Antibody side chains against a Rieske domain

The surface this antibody covers on its target, a Rieske domain-containing protein from Chloroflexota, is made mostly of loops, with a few strand residues alongside. It mixes histidines and small alanines with acidic side chains and several larger nonpolar and aromatic groups. All structures and outcomes described here come from computational prediction, and none has been tested in the laboratory.

Target sequence: MPFVKLGKVSDIPEGSGKMYEIEDRWISVFKVNGELKAIDDICSHAEAYLHEGELENYEIECNAHGARFDLRTGKVCSGPAVLPIDTFPVRIQKGSFEVDI

Starting antibody Fv: VH: QITLKESGPTLVKPTQTLTLTCTVSGFSLTKSFIHWIRQPPGKALEWLGVILYNGYKSYNAAFMSRLTITKDNSKNQVVLTMNNMDPVDTATYYCARLTYGEHSSFYWGQGTLVTVSS VL: DIQMTQSPSSLSASVGDRVTITCKASQDIRKKLAWYQQKPGKAPKLLIYDASNRATGVPDRFSGSGYGTDFTFTISSLQPEDIATYFCQQQKIYPATFGQGTKLEIK

Residues are numbered sequentially along each chain, not by an antibody numbering scheme. Each candidate is compared with the parent, meaning the best design so far.

1. The first candidate carries light-chain I93R, in CDR-L3, where the isoleucine only grazes target H45 and P80. Predicted affinity is essentially unchanged, and the parent stays. The arginine makes an equally faint contact with target H65. Neither side chain engages the target much, which may be why swapping a hydrophobic group for a charged one matters so little.

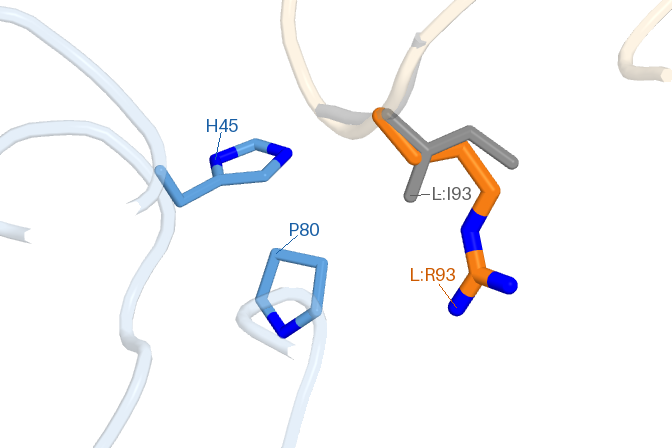
Light-chain I93R beside target H45 and P80, with the old side chain in gray, the new one in orange and target residues in blue. Each close-up shows one of several predicted models, with close polar atoms joined by dashes; the discussion ignores those that don't recur across predictions.

2. Heavy-chain F33R changes a CDR-H1 phenylalanine that lies against target I42, H45, A46 and E47 and hydrogen-bonds to E47 through its backbone. This candidate is predicted to bind worse and is set aside. It cannot be placed reliably on the target, so its new contacts are unknown. An arginine might seem a natural partner for target E47, but a flexible, charged chain is probably a poor substitute for a flat ring touching several residues at once.

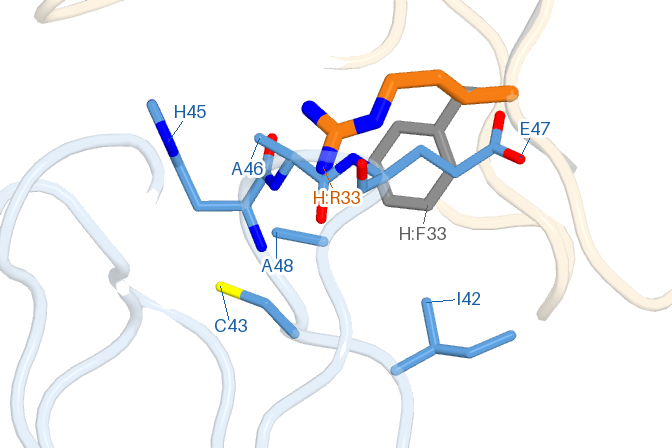
Heavy-chain F33R, laid onto the parent's pose, with target I42, C43, H45, A46, E47 and A48.

3. Heavy-chain F33N puts a small, neutral amide in place of the same ring over target I42, H45, A46 and E47. Predicted affinity falls, and the phenylalanine is kept. Again there is no dependable bound arrangement to inspect. Since both a long charged residue and a short polar one lose ground, the position seems to favor broad nonpolar packing.

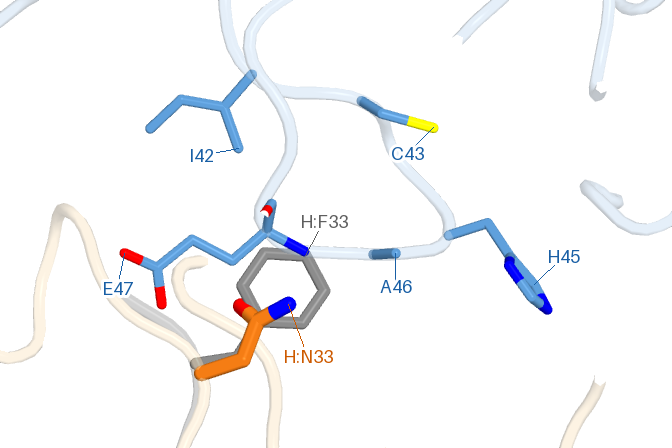
Heavy-chain F33N with target I42, C43, H45, A46 and E47.

4. In CDR-L1, light-chain K32Y replaces a lysine that rests on target A64 and H65 and hydrogen-bonds to the backbone of target N63 and A64. Predicted affinity rises, and this candidate becomes the parent. The tyrosine still covers A64 and H65, while its hydrogen bond goes to the backbone of target G66. Elsewhere, light-chain Q91 gains packing against target H65, and heavy-chain K31 gains a salt bridge to target D24. A rigid ring plausibly fits the alanine and histidine better than a lysine does, while retaining a polar tip for the backbone.

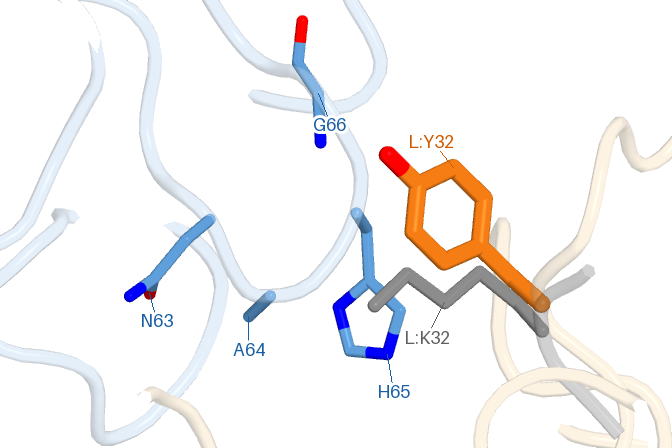
Light-chain K32Y with target N63, A64, H65 and G66.

5. Heavy-chain G101E adds an acidic side chain in CDR-H3, where the glycine has only marginal contact with target E52 and N63. Predicted affinity is lower, so the mutation is dropped. The glutamate packs against target Y49 and hydrogen-bonds to it, and heavy-chain Y53 gains contact with target D40. These gains do not explain the result. One possibility is the cost of bringing another negative charge toward a surface that already carries E47 and E52.

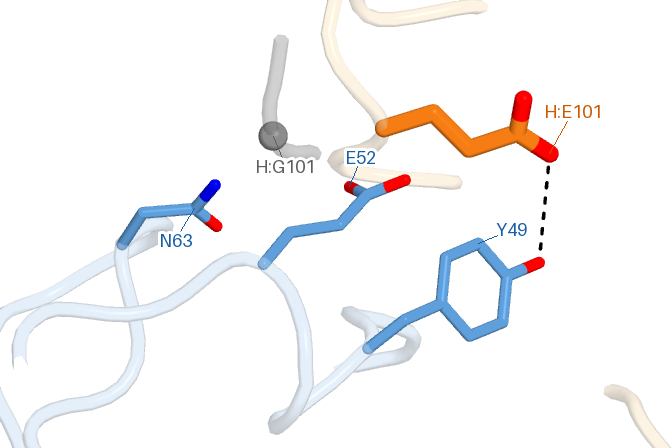
Heavy-chain G101E with target Y49, E52 and N63.

6. Light-chain Y94N alters a CDR-L3 tyrosine that leans on target H45 and hydrogen-bonds to its backbone. The candidate is predicted to bind about as well as the parent, which is retained. The asparagine bonds to the backbone of target P80 instead. Hydrogen bonds from light-chain Y32 to target G66 and from light-chain K92 to target H45 disappear. Meanwhile, heavy-chain T99 gains a bond to target E47 and contact with Y49, and heavy-chain K31 settles against target D24. The losses and gains may roughly cancel.

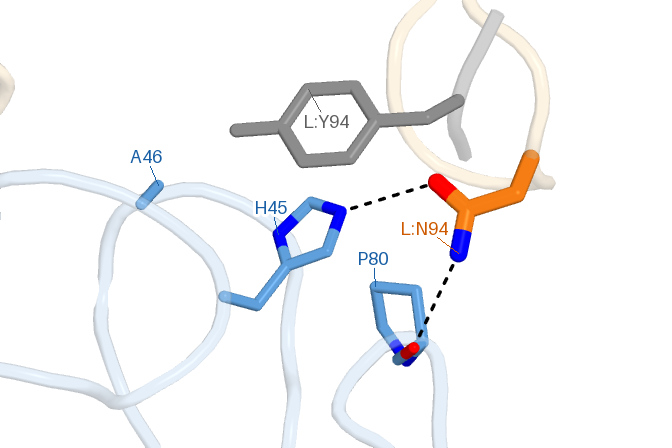
Light-chain Y94N with target H45, A46 and P80.

7. Heavy-chain Y100N shortens a CDR-H3 residue that spans target A46, A64 and H65 and shares a backbone-to-backbone hydrogen bond with target E47. Predicted affinity falls, and the tyrosine stays. The asparagine keeps the backbone bond and the contacts with A46 and H65, but no longer reaches A64. Light-chain Q91 also loses its packing against target H65, although heavy-chain Y53 gains contacts with target D40 and I42. The large ring probably helps by filling the space between two target loops.

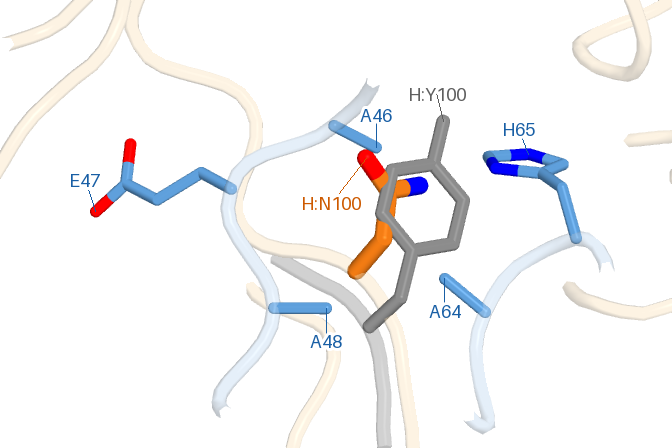
Heavy-chain Y100N with target A46, E47, A48, A64 and H65.

8. Heavy-chain Y100K offers a long, positively charged side chain where the tyrosine meets target A46, A64 and H65. This candidate is predicted to bind worse and is not carried forward. Its placement on the target is too uncertain to assign contacts. Taken with the asparagine result, this suggests that neither polarity nor length can stand in for the aromatic surface.

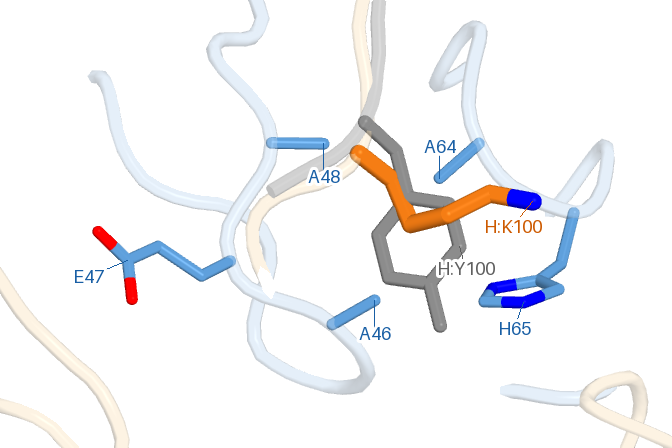
Heavy-chain Y100K with target A46, E47, A48, A64 and H65.

9. Light-chain D50T removes a negative charge from CDR-L2, where the aspartate just brushes target A64. Predicted affinity holds steady, and the parent is unchanged. The threonine has no persistent contact with the target, so this position appears to lie at the margin of the interface.

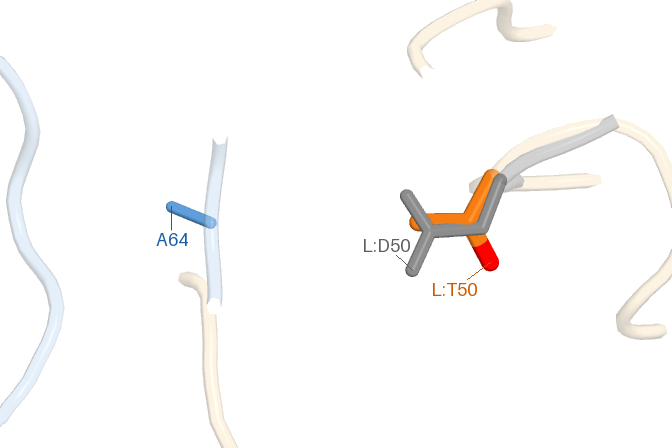
Light-chain D50T with target A64.

10. Light-chain Q91N trims one methylene from a CDR-L3 glutamine that touches target H65 and bonds to it through the antibody backbone. There is no appreciable change in predicted affinity, and the glutamine is retained. The asparagine preserves both interactions and adds another hydrogen bond to H65. Heavy-chain T99 gains contacts with target E47 and Y49, while light-chain Y32 loses its bond to target G66. An added hydrogen bond need not be a net gain, since both partners must give up bonds to water to form it.

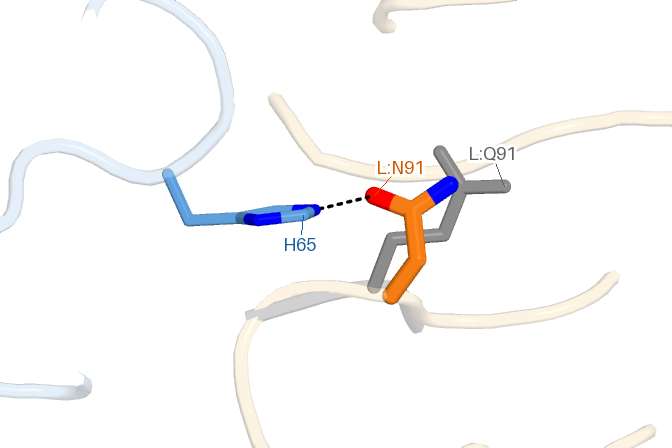
Light-chain Q91N with target H65.

11. Light-chain R30K exchanges one basic residue for another in CDR-L1, where the arginine skims target E61 and G66. Predicted affinity is about the same, so the parent stands. The lysine makes no lasting target contact. There was apparently little interaction to lose here.

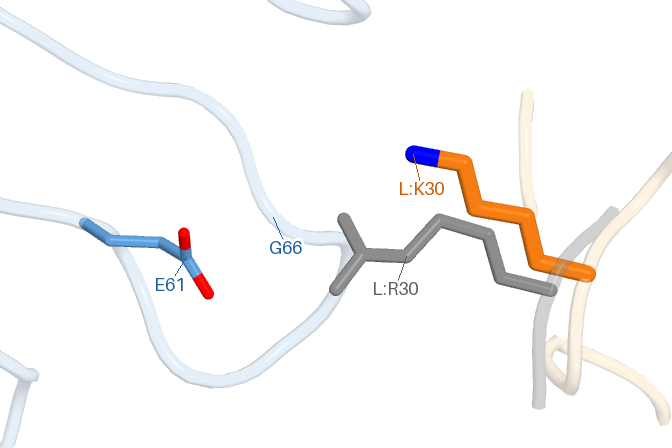
Light-chain R30K with target E61 and G66.

12. Heavy-chain R97Y replaces a CDR-H3 arginine that lies against target E47 and forms a salt bridge with it. Predicted affinity falls sharply, and the arginine is kept. No trustworthy bound structure emerges for the candidate. The likely cause is the loss of charge pairing: target E47 is surrounded by heavy-chain residues, and a neutral tyrosine cannot compensate a carboxylate in such a setting as arginine can.

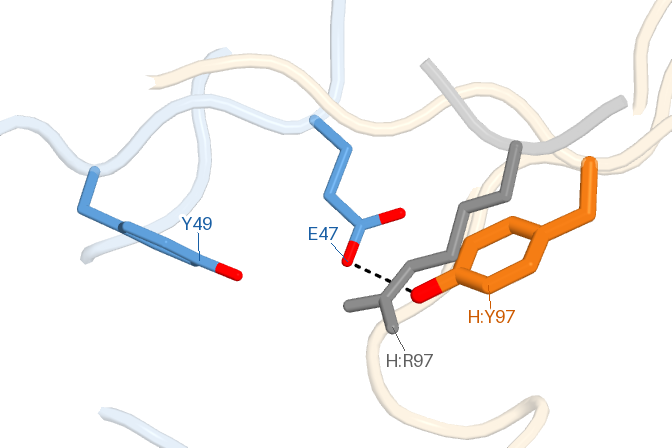
Heavy-chain R97Y with target E47 and Y49.

13. Heavy-chain K31H changes a CDR-H1 lysine that forms salt bridges with target E21 and D24 and rests against target W26. Predicted affinity is higher, making this candidate the new parent. The histidine packs against both D24 and W26, and hydrogen-bonds to W26 and to the backbone of D24. A compact ring with close polar contacts seems to be worth more here than the lysine's charge pairs. Compare heavy-chain R97: the mere presence of a salt bridge does not tell us whether a residue can be replaced.

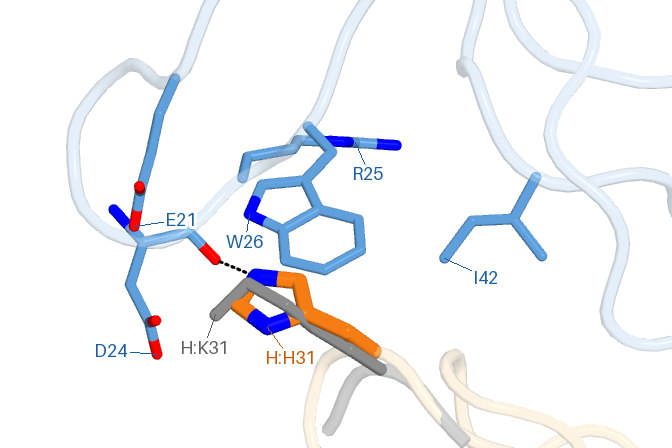
Heavy-chain K31H with target E21, D24, R25, W26 and I42.

14. Light-chain K92L acts on a CDR-L3 lysine whose contact with the target is a hydrogen bond from its own backbone to H45. The candidate is predicted to bind better and takes over as parent. The leucine keeps that bond and adds packing against target P80. Some packing is lost elsewhere, between light-chain Y32, Q91 and Y94 and target A64, H65 and H45, respectively. The nonpolar match between leucine and the proline ring presumably outweighs those losses.

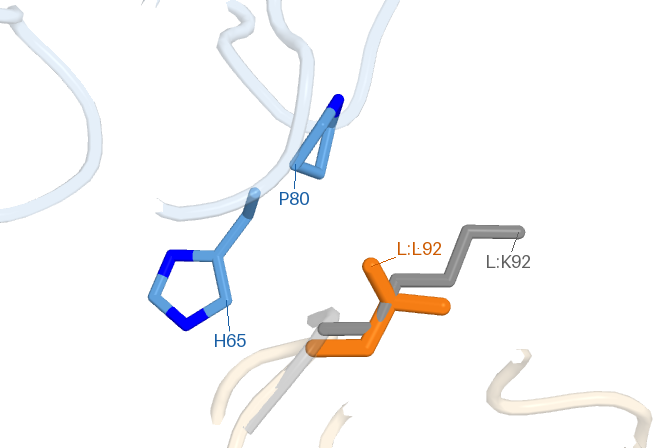
Light-chain K92L with target H65 and P80.

15. Heavy-chain G101M places a long, uncharged side chain at the CDR-H3 glycine that scarcely reaches target E52 and N63. Predicted affinity rises, and the mutation joins the parent. The methionine lies across target W26, I42, E47, A48 and Y49. Nearby, heavy-chain T99 and E102 gain hydrogen bonds to target E47 and Y49, respectively, while heavy-chain H31 gains contact with target I42 and loses a bond to D24. Methionine appears to fill a largely nonpolar space that glycine leaves empty. Glutamate lowers predicted affinity at this position, so the chemistry of the side chain probably matters as well as its bulk.

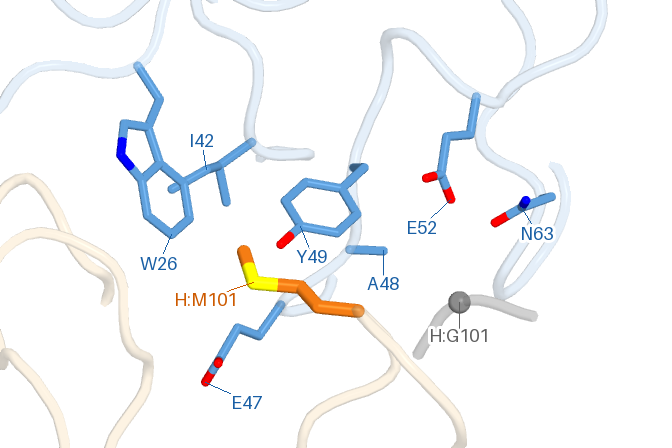
Heavy-chain G101M with target W26, I42, E47, A48, Y49, E52 and N63.

16. Heavy-chain T99P substitutes proline for a CDR-H3 threonine that touches target E47 and hydrogen-bonds to it. Predicted affinity is lower, and the threonine remains. The proline still touches E47 but makes no hydrogen bond. Its neighbor, heavy-chain Y100, loses both its backbone bond to target E47 and its packing against A46. Heavy-chain H31, L52 and Y53 gain contacts, evidently without making up the difference. Proline lacks a hydroxyl and restricts the backbone, so it may bend this loop away from its best fit.

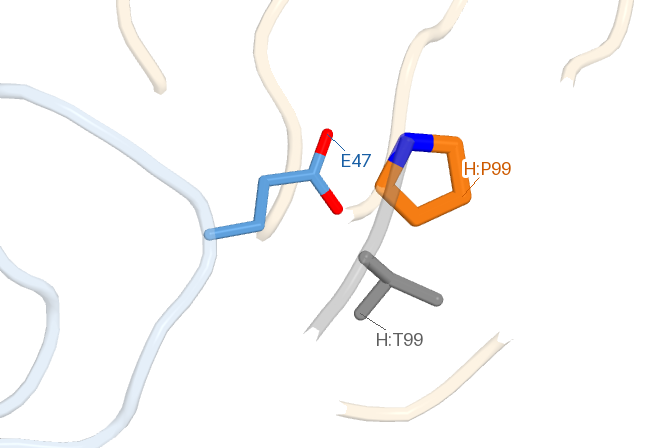
Heavy-chain T99P with target E47.

17. Light-chain Q91N is tried on the present parent, in which the glutamine makes only its backbone hydrogen bond to target H65. Predicted affinity stays level, and the mutation is not adopted. The asparagine again adds a hydrogen bond to H65, while light-chain L92 gains packing against that histidine and heavy-chain F33 against target I42. The same outcome in two backgrounds suggests that either amide serves here.

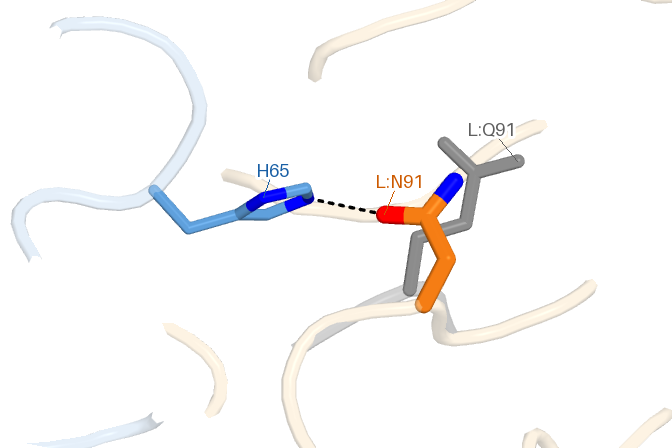
Light-chain Q91N in the later parent, with target H65.

The best design overall is candidate 15, which combines heavy-chain K31H + G101M with light-chain K32Y + K92L. Its predicted affinity is far higher than that of the starting design, and its interface is modelled with confidence.

Final antibody Fv: VH: QITLKESGPTLVKPTQTLTLTCTVSGFSLTHSFIHWIRQPPGKALEWLGVILYNGYKSYNAAFMSRLTITKDNSKNQVVLTMNNMDPVDTATYYCARLTYMEHSSFYWGQGTLVTVSS VL: DIQMTQSPSSLSASVGDRVTITCKASQDIRKYLAWYQQKPGKAPKLLIYDASNRATGVPDRFSGSGYGTDFTFTISSLQPEDIATYFCQQQLIYPATFGQGTKLEIK

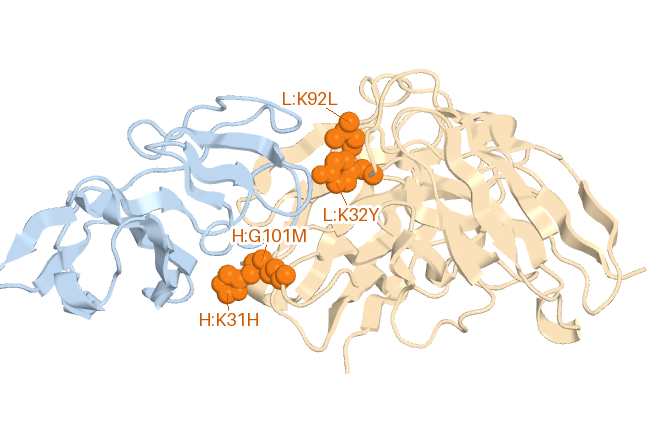
The whole final complex, with the target in pale blue, the antibody in pale orange, and heavy-chain K31H + G101M and light-chain K32Y + K92L as orange spheres.

The predictions favor a binder built around the target loop from I42 to Y49, and especially around E47. That glutamate takes a positive partner at heavy-chain 97, a hydrogen bond from heavy-chain T99, and backbone bonds from heavy-chain F33 and Y100. Aromatic rings are preferred at those last two positions, with F33 covering target H45 to E47 and Y100 reaching across to target A64 and H65.

Around this center, the predictions favor side chains that pack closely: methionine at heavy-chain 101 against target W26, I42 and Y49, histidine at heavy-chain 31 against target D24 and W26, tyrosine at light-chain 32 over target A64 and H65, and leucine at light-chain 92 beside target P80. Light-chain positions 30, 50, 91, 93 and 94 tolerate the substitutions tried, with no clear predicted benefit.

Above all, the predictions argue against giving up heavy-chain R97. They also disfavor polar or charged replacements for the rings at heavy-chain 33 and 100, an acid at heavy-chain 101, and proline at heavy-chain 99. Although this surface carries several acidic residues, they do not reward positive charge everywhere: three lysines give way to ring-bearing or nonpolar residues, while the arginine paired with target E47 stays.